Q: A tyrosine sits on a strand of natural killer cell antigen CD94 from Aquarana catesbeiana, beside a hydrophobic patch fringed with charges. How does a 66-residue minibinder meet this site?
The target sequence: MDDWVLYRGKCYHFSDQSATWNNSQNFCESHNSSLAIIDNEKEMNFFNLLKSNYWIGLSRTQDDSGWVWTNGTLHSETIFNIVRQKLNRGEAEHVYQNDKGFKSDSGRYKKKWICSKRFSNHSP
The starting binder: SEEEEAKAEAERQVKRMSPSQMRRKLRRLTAWLDRKQQGPVTDGVRSGATRALALMARIEQALAAQ

Predicted starting complex, target first:
């Protein structure tokens, strides 16, 4: 498991490179993971230690769908708010995190990304 | 890059560590990360976190190879 860190019950990969949101998710999936799903404040605070803008696994693909995590669950804005960027009509919004919080953007822009998966014991 | 330098440094450090030293370092790095989430996040803290994460990843890889 190269370039993955075990921290508080999850394994994380923090990319060195930048990619579109879709290519970032494809990378995570090819490693039995997904773009990060954040369901608690401690995980948010941990990511805030990072230097760069990171794609996470949260998107809004329809104007009436709300924010949906890559595992299909709905995000509650009571946990954190997303500052939306004005995009072209019908364009999907994807969420990234930095030291100022959570913002949406077009997934066509390249950013670093975070993969996460629950810790599992892998044999070589 | 800073990430590449952190990985290279982690490789050098892990080569000098026993498995028992590796486990102790993991505990100390984890505690350090937990503490730094509670205070101001300066550029120095972010650089330290980059190095800590690289070292933690290398240690996990080395321990899994045991």
């Amino acid at each position: 498991m190269d370039d993955w860190v075990l921290y508080r019950g999850k394994c994380y990969h923090f990319s060195d490179q930048s990619a579109t949101w879709n290519n970032s998710q494809n990378f995570c999936e090819s490693h039995n993971s997904s773009l990060a799903i954040i369901d608690n404040e401690k995980e948010m605070n941990f990511f805030n230690l990072l230097k760069s803008n990171y794609w996470i696994g949260l998107s809004r693909t329809q104007d009436d769908s709300g924010w949906v995590w890559t595992n299909g669950t709905l995000h509650s804005e009571t946990i954190f708010n997303i500052v939306r960027q004005k995009l072209n009509r019908g364009e999907a919004e994807h969420v990234y995190q930095n030291d100022k919080g959570f913002k949406s953007d077009s997934g066509r822009y390249k950013k670093k990304w975070i993969c996460s998966k629950r810790f599992s014991n892998h044999s070589p | 890059s800073e990430e590449e330098e952190a990985k290279a440094e982690a490789e050098r450090q892990v080569k000098r560590m026993s498995p028992s030293q590796m486990r102790r370092k993991l505990r100390r790095l984890t505690a350090w990360l937990d503490r730094k989430q509670q205070g101001p996040v300066t550029d120095g803290v972010r650089s330290g976190a980059t190095r800590a994460l690289a070292l933690m990843a290398r240690i996990e890889q080395a321990l899994a190879a045991q």

A: With three helices. The second lies against target Tyr7, Phe46 and Leu49, the third reaches target Val5 and Phe14, and the first makes salt bridges at the edge. The structures and binding effects, however plausible, are computed rather than measured. Each mutant is compared with the reference, the best design so far.

Q: What do R28E and T30F do together on helix 2?

A: The calculation shows no real preference, so neither is kept. Binder position 28 has no lasting target contact with either charge, and Phe30 rests against target Tyr7 as Thr30 does. The larger ring finds no new partner.

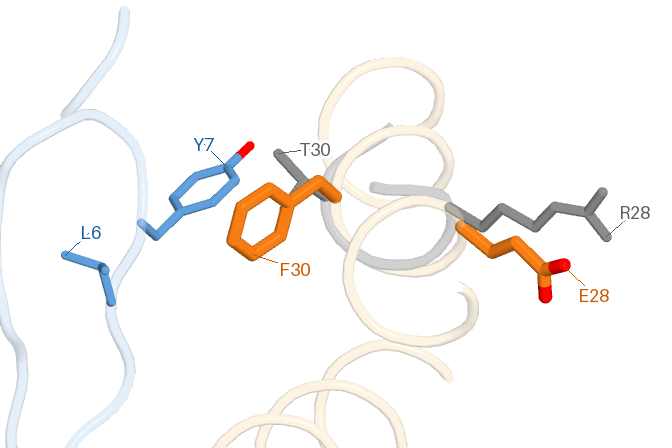
R28E and T30F near target Leu6 and Tyr7, with old side chains gray, new ones orange and target residues blue. These views use one predicted model apiece and draw its polar contacts as dashes; a bond that most other predictions lack is treated as absent in the text.

Q: And S47A, on helix 3?

A: Predicted affinity is about the same, and the reference stands. Serine and alanine both only graze target Lys51, so the hydroxyl seems to contribute little.

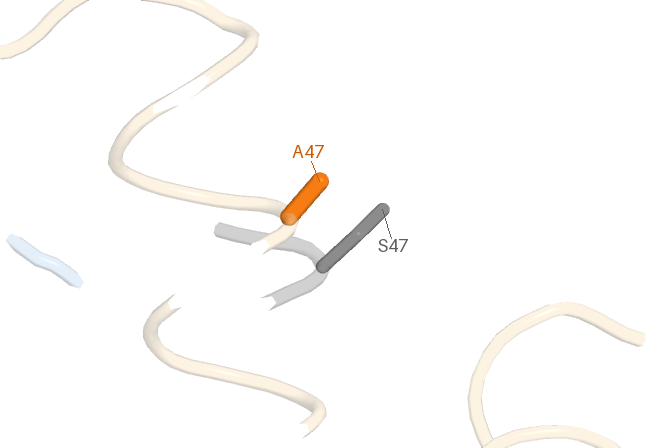
S47A, with no target residue near enough to draw.

Q: How does Q37Y, on helix 2, fare?

A: It is strongly disfavored by the calculation. Binder Gln37 hydrogen-bonds to target Tyr7 and lies against Asn45, Phe46 and Leu49. Tyrosine keeps only Asn45 and Leu49, suggesting that its rigid ring cannot settle into the same space.

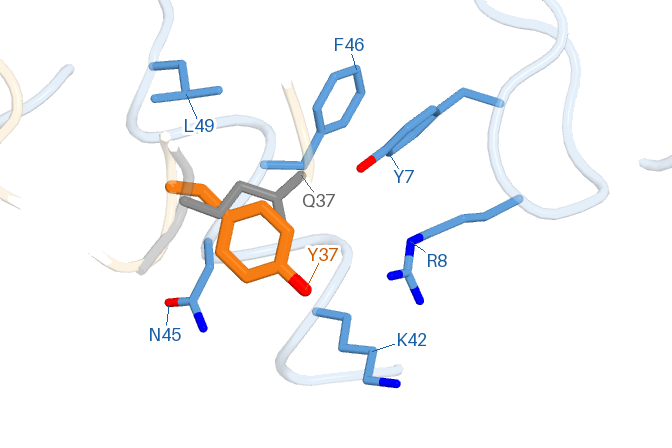
Q37Y among target Tyr7, Asn45, Phe46 and Leu49.

Q: What about A57W, on helix 3?

A: It is expected to reduce affinity sharply. Binder Ala57 touches only target Asp3, whereas tryptophan also reaches Trp4 and Val5 and hydrogen-bonds to the Asp3 backbone. The added contacts do not explain the result, though such bulk may keep the helix from seating well.

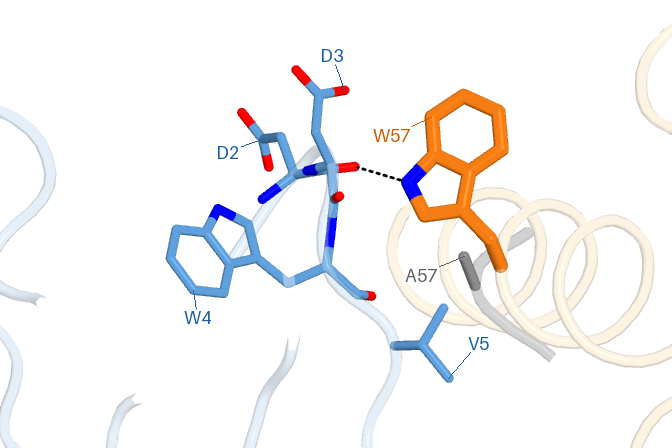
A57W beside target Asp3, Trp4 and Val5.

Q: What follows from D34N, on helix 2?

A: This mutant is far less likely to bind, by the model, which cannot place it reliably. Binder Asp34 hydrogen-bonds to target Tyr7 and forms a salt bridge with Arg8. Asparagine has nearly the same shape but is neutral, so the charge probably matters here.

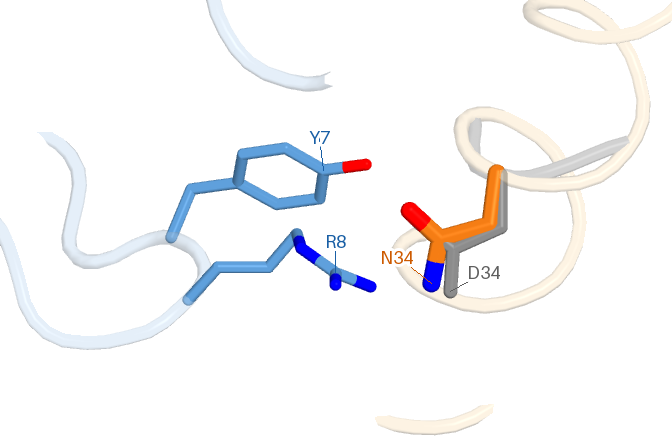
D34N, laid onto the earlier design's pose, with target Tyr7 and Arg8.

Q: And E2Q, on helix 1?

A: The calculation is essentially indifferent, so Glu2 stays. Its salt bridge with target Lys51 disappears, but binder Asp43 pairs with that lysine instead, and binder Arg58 pairs with target Asp3. These new bridges may offset the loss.

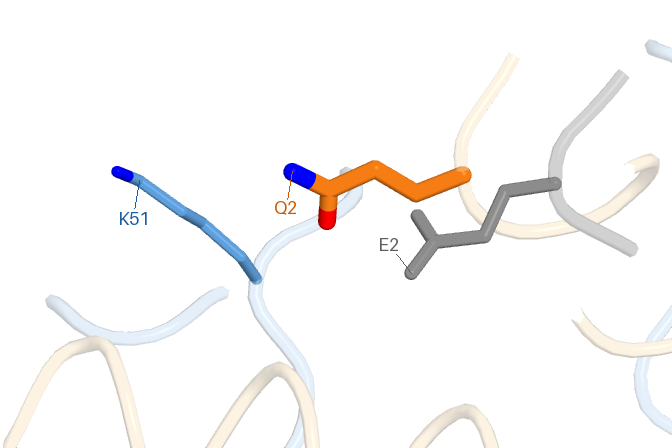
E2Q with target Lys51.

Q: What does E60H do on helix 3?

A: It leaves expected affinity about level and is not kept. Histidine sits against target Leu6, which binder Glu60 only brushes, and binder Arg58 gains a salt bridge with target Asp3. Binder Leu53 loses target Val5, however, so the changes may cancel.

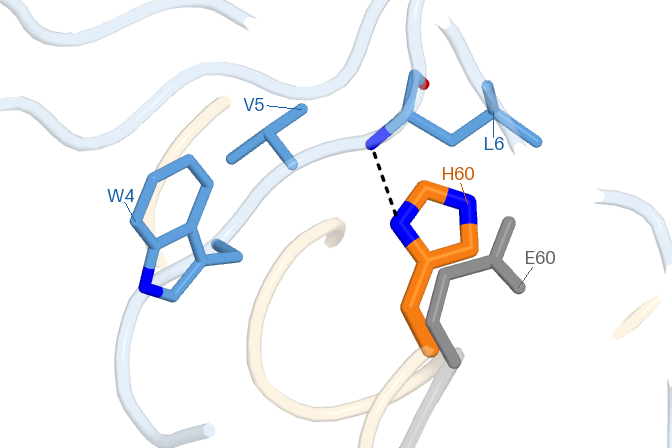
E60H near target Trp4, Val5 and Leu6.

Q: How do K7E on helix 1 and R46L on helix 3 fare together?

A: The pair is heavily disfavored by the calculation. Binder Lys7 forms salt bridges with target Asp3 and Asp16, while glutamate puts a like charge near Asp16. Binder Leu46 retains the arginine's packing against target Leu49, Lys51 and Asp99, but cannot make its hydrogen bond to the Leu50 backbone. Binder Gln37 also loses target Phe46. Either replacement could be responsible.

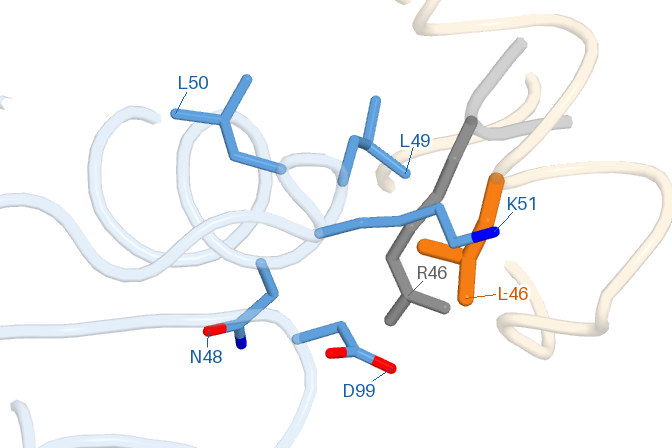
R46L among target Leu49, Leu50, Lys51 and Asp99.

Q: What about T30S, on helix 2?

A: It is expected to enhance affinity and becomes the reference. Serine touches target Tyr7 as threonine does, and binder Gln37 gains a hydrogen bond to target Arg8. Removing the methyl may let the helix shift a little. Since phenylalanine is tolerated here alongside R28E, simple crowding is an unlikely explanation.

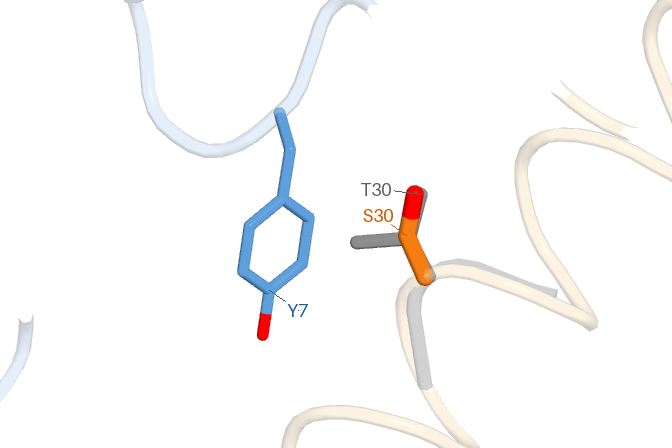
T30S beside target Tyr7.

Q: With Ser30 in place, what do Q37V and A57L do?

A: Together they make binding much less likely, by the model. Binder Val37 still touches target Asn45, Phe46 and Leu49, and its backbone bonds to Asn45, but the glutamine's hydrogen bonds to Tyr7, Arg8 and the Phe46 backbone vanish. Binder Leu57 extends past target Asp3 to Trp4 and Val5, as tryptophan does. Other contacts reshuffle, with binder Ser30 leaving target Tyr7. The two effects cannot be separated.

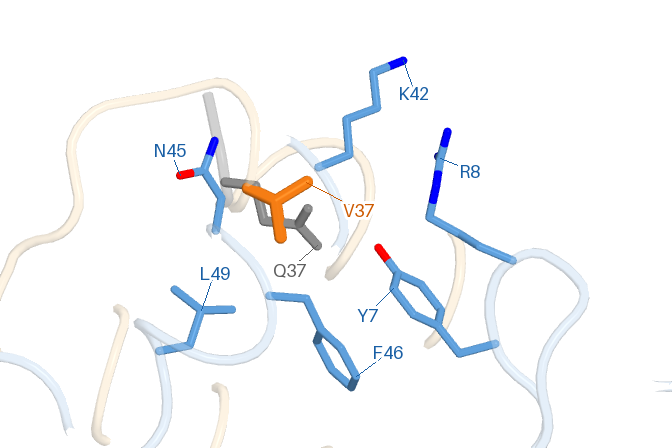
Q37V with target Tyr7, Arg8, Asn45, Phe46 and Leu49.

Q: And L33F, on helix 2?

A: The calculation disfavors it. Binder Leu33 touches target Tyr7, and phenylalanine adds Phe46 and Leu49. Binder Gln37 loses those same two residues and its bond to target Arg8, touching Lys42 instead. The ring appears to gain its contacts by displacing a neighbor.

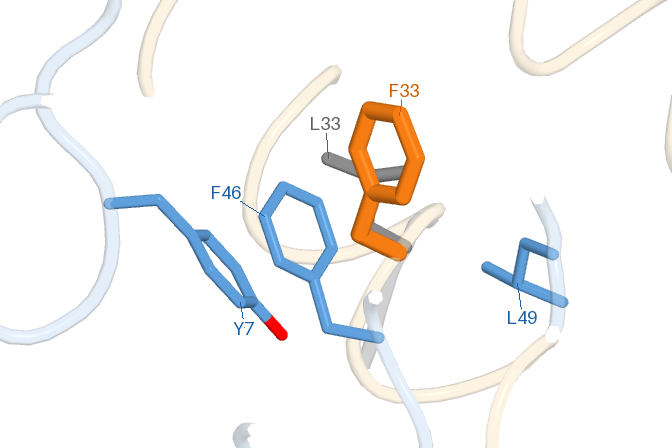
L33F against target Tyr7, Phe46 and Leu49.

Q: What is the outcome for Q37L?

A: It is expected to reduce affinity. Leucine lies against target Tyr7, Asn45, Phe46 and Leu49, but gives up all the glutamine's hydrogen bonds. Its particular shape apparently does not fit well enough to repay that loss.

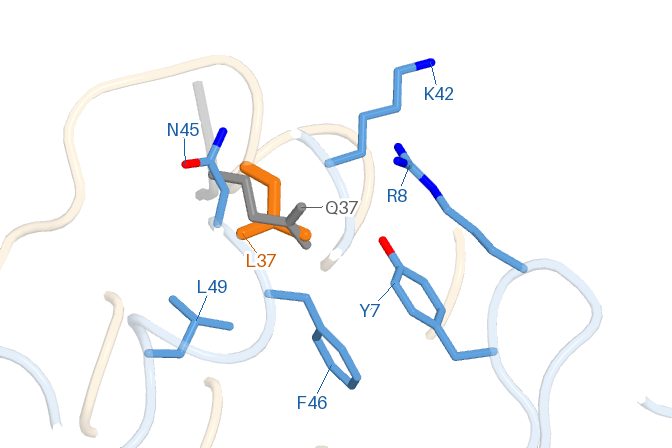
Q37L among target Tyr7, Asn45, Phe46 and Leu49.

Q: What happens with L53E, on helix 3?

A: Binding becomes far less likely, by the model, and no dependable arrangement emerges. Binder Leu53 nestles against target Val5, Phe14 and Phe46. Glutamate would have to shed water to enter this nonpolar patch, which is probably too costly.

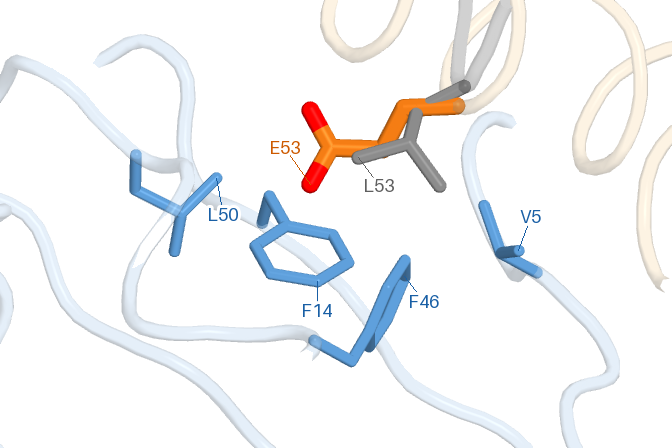
L53E with target Val5, Phe14 and Phe46.

Q: And R46W?

A: It is strongly disfavored by the calculation, leaving the binder's placement uncertain. In the reference, binder Arg46 runs along target Leu49, Lys51 and Asp99 and hydrogen-bonds to the Asn48 backbone. Tryptophan, like leucine, lacks the long flexible chain and charged tip that seem to suit this spot.

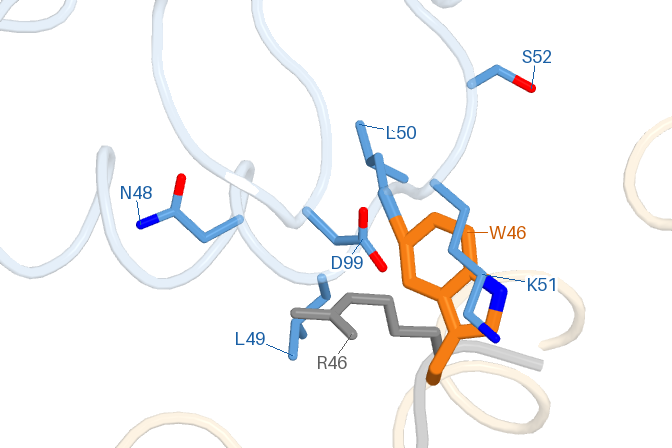
R46W near target Asn48, Leu49, Lys51 and Asp99.

Q: How does Q37I fare together with Q61R, on helix 3?

A: The pair is favored by the calculation, and both enter the reference. Binder Ile37 gives up the glutamine's hydrogen bonds but packs against target Lys42 as well as Asn45, Phe46 and Leu49. Binder position 61 trades a hydrogen bond with target Asp2 for a salt bridge with Asp3, which binder Lys7 releases. This mutant alone cannot show which replacement helps.

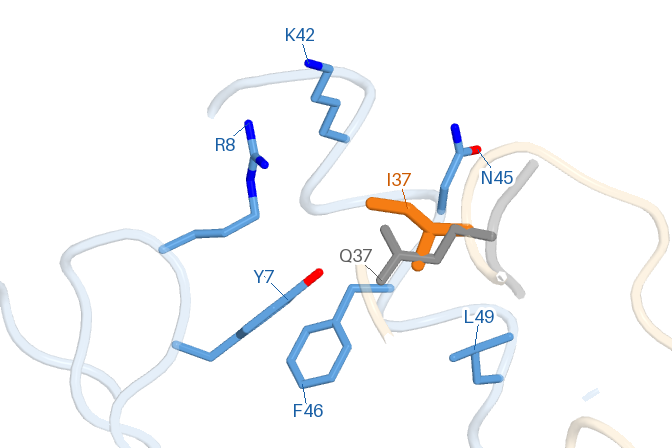
Q37I among target Lys42, Asn45, Phe46 and Leu49.

Q: What do A57F and E60I do to that reference?

A: They are expected to reduce affinity greatly. Binder Phe57 adds target Trp4 to its Asp3 contact, and binder Ile60 adds target Val5 to Leu6, while binder Arg46 loses its bond to the target Leu50 backbone. Bulk at 57 is a suspect, given A57W, but Ile60 may share the blame.

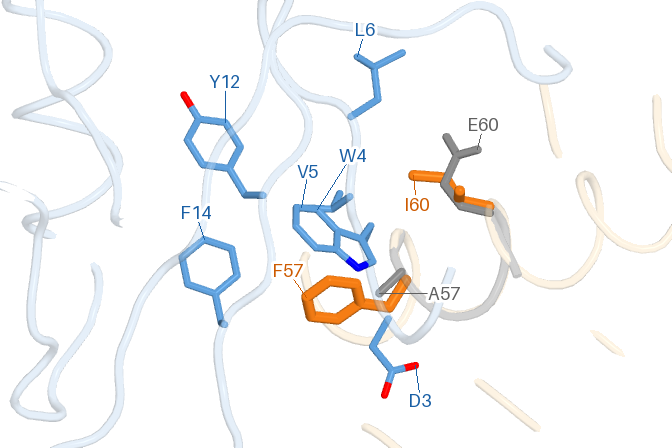
A57F and E60I near target Asp3, Trp4, Val5 and Leu6.

Q: What about the reversal R61Q?

A: Binding is about equally likely, by the model, and Arg61 stays. Glutamine only skims target Met1 and Asp3, so the salt bridge seems dispensable, and the earlier gain points to binder Ile37. Isoleucine branches next to the backbone, unlike leucine, and reaches farther than valine, which may give it a closer fit.

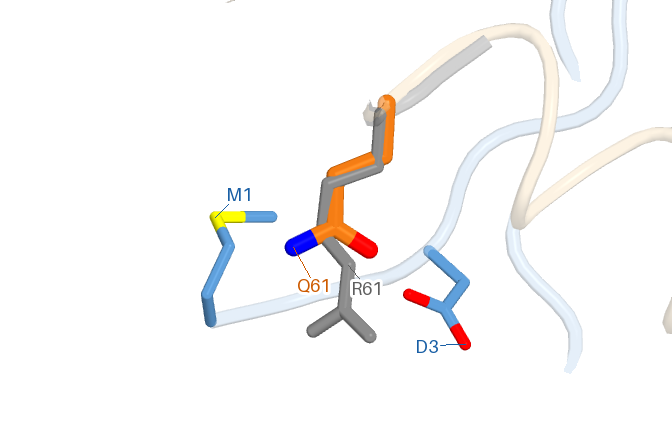
R61Q near target Met1 and Asp3.

Q: And A57S?

A: Little change in affinity is expected, so Ala57 remains. Serine touches just target Asp3, as alanine does. Every mutant with a large residue here fares much worse, which suggests that size matters more than polarity.

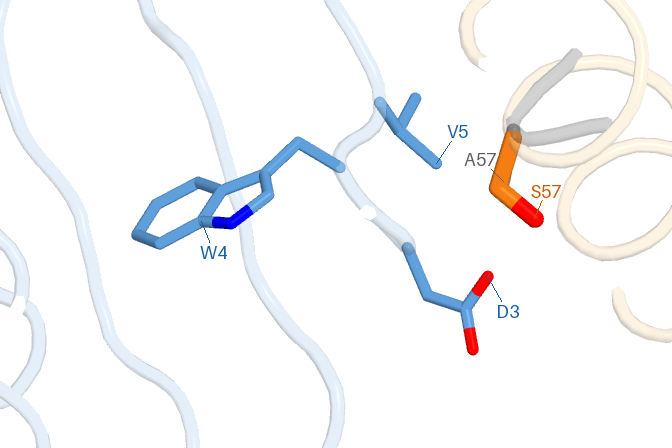
A57S beside target Asp3, Trp4 and Val5.

Q: What does D34E do in combination with L53E?

A: This mutant is far less likely to bind, by the model, and has no trustworthy docked position. In the reference, binder Asp34 holds target Tyr7 and Arg8, and binder Leu53 covers target Val5, Phe14 and Phe46. L53E alone has a similar effect, so the longer acid at 34 cannot be judged.

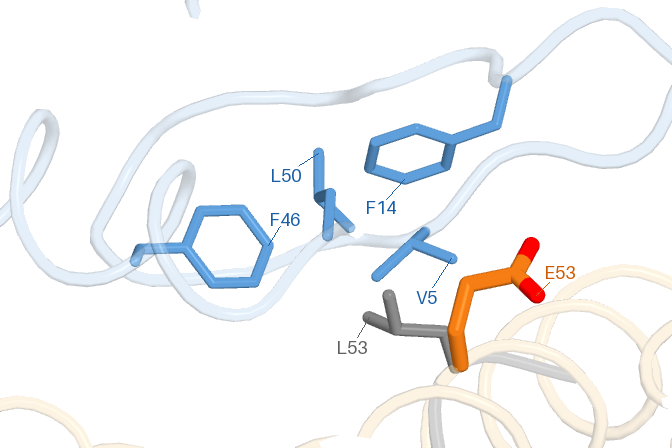
L53E, laid onto the earlier design's pose, with target Val5, Phe14 and Phe46.

Q: Which design comes out best overall?

A: The one carrying T30S, Q37I and Q61R. The calculation favors it by a wide margin over the start and models its interface with confidence.
Its sequence: SEEEEAKAEAERQVKRMSPSQMRRKLRRLSAWLDRKIQGPVTDGVRSGATRALALMARIERALAAQ

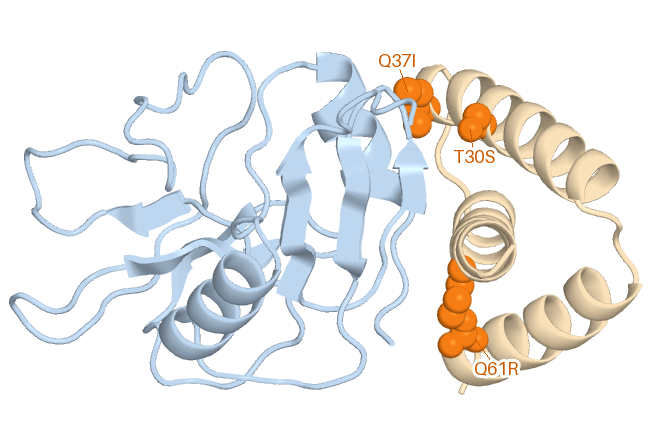
The final complex, with the target pale blue, the binder pale orange and the side chains that differ from the start as orange spheres.

Q: What does this target want from a binder?

A: The predictions favor a closely fitted hydrophobic center: binder Leu53 on target Val5, Phe14 and Phe46, binder Ile37 on target Lys42, Asn45, Phe46 and Leu49, and binder Leu33 on target Tyr7 and Phe46. Around it they favor aspartate at binder position 34 for target Tyr7 and Arg8, arginine at 46 for the backbone of target Asn48 and Leu50, serine at 30, and alanine or serine at 57. Binder Lys7 complements target Asp16, though it is never changed alone, while positions 2, 47 and 61 look tolerant.

The predictions argue against a charge at binder position 53, a neutral amide at 34, hydrophobic replacements at 46, bulk at 57, phenylalanine at 33, and tyrosine or leucine at 37. A side chain that touches more of this target does not necessarily improve predicted binding.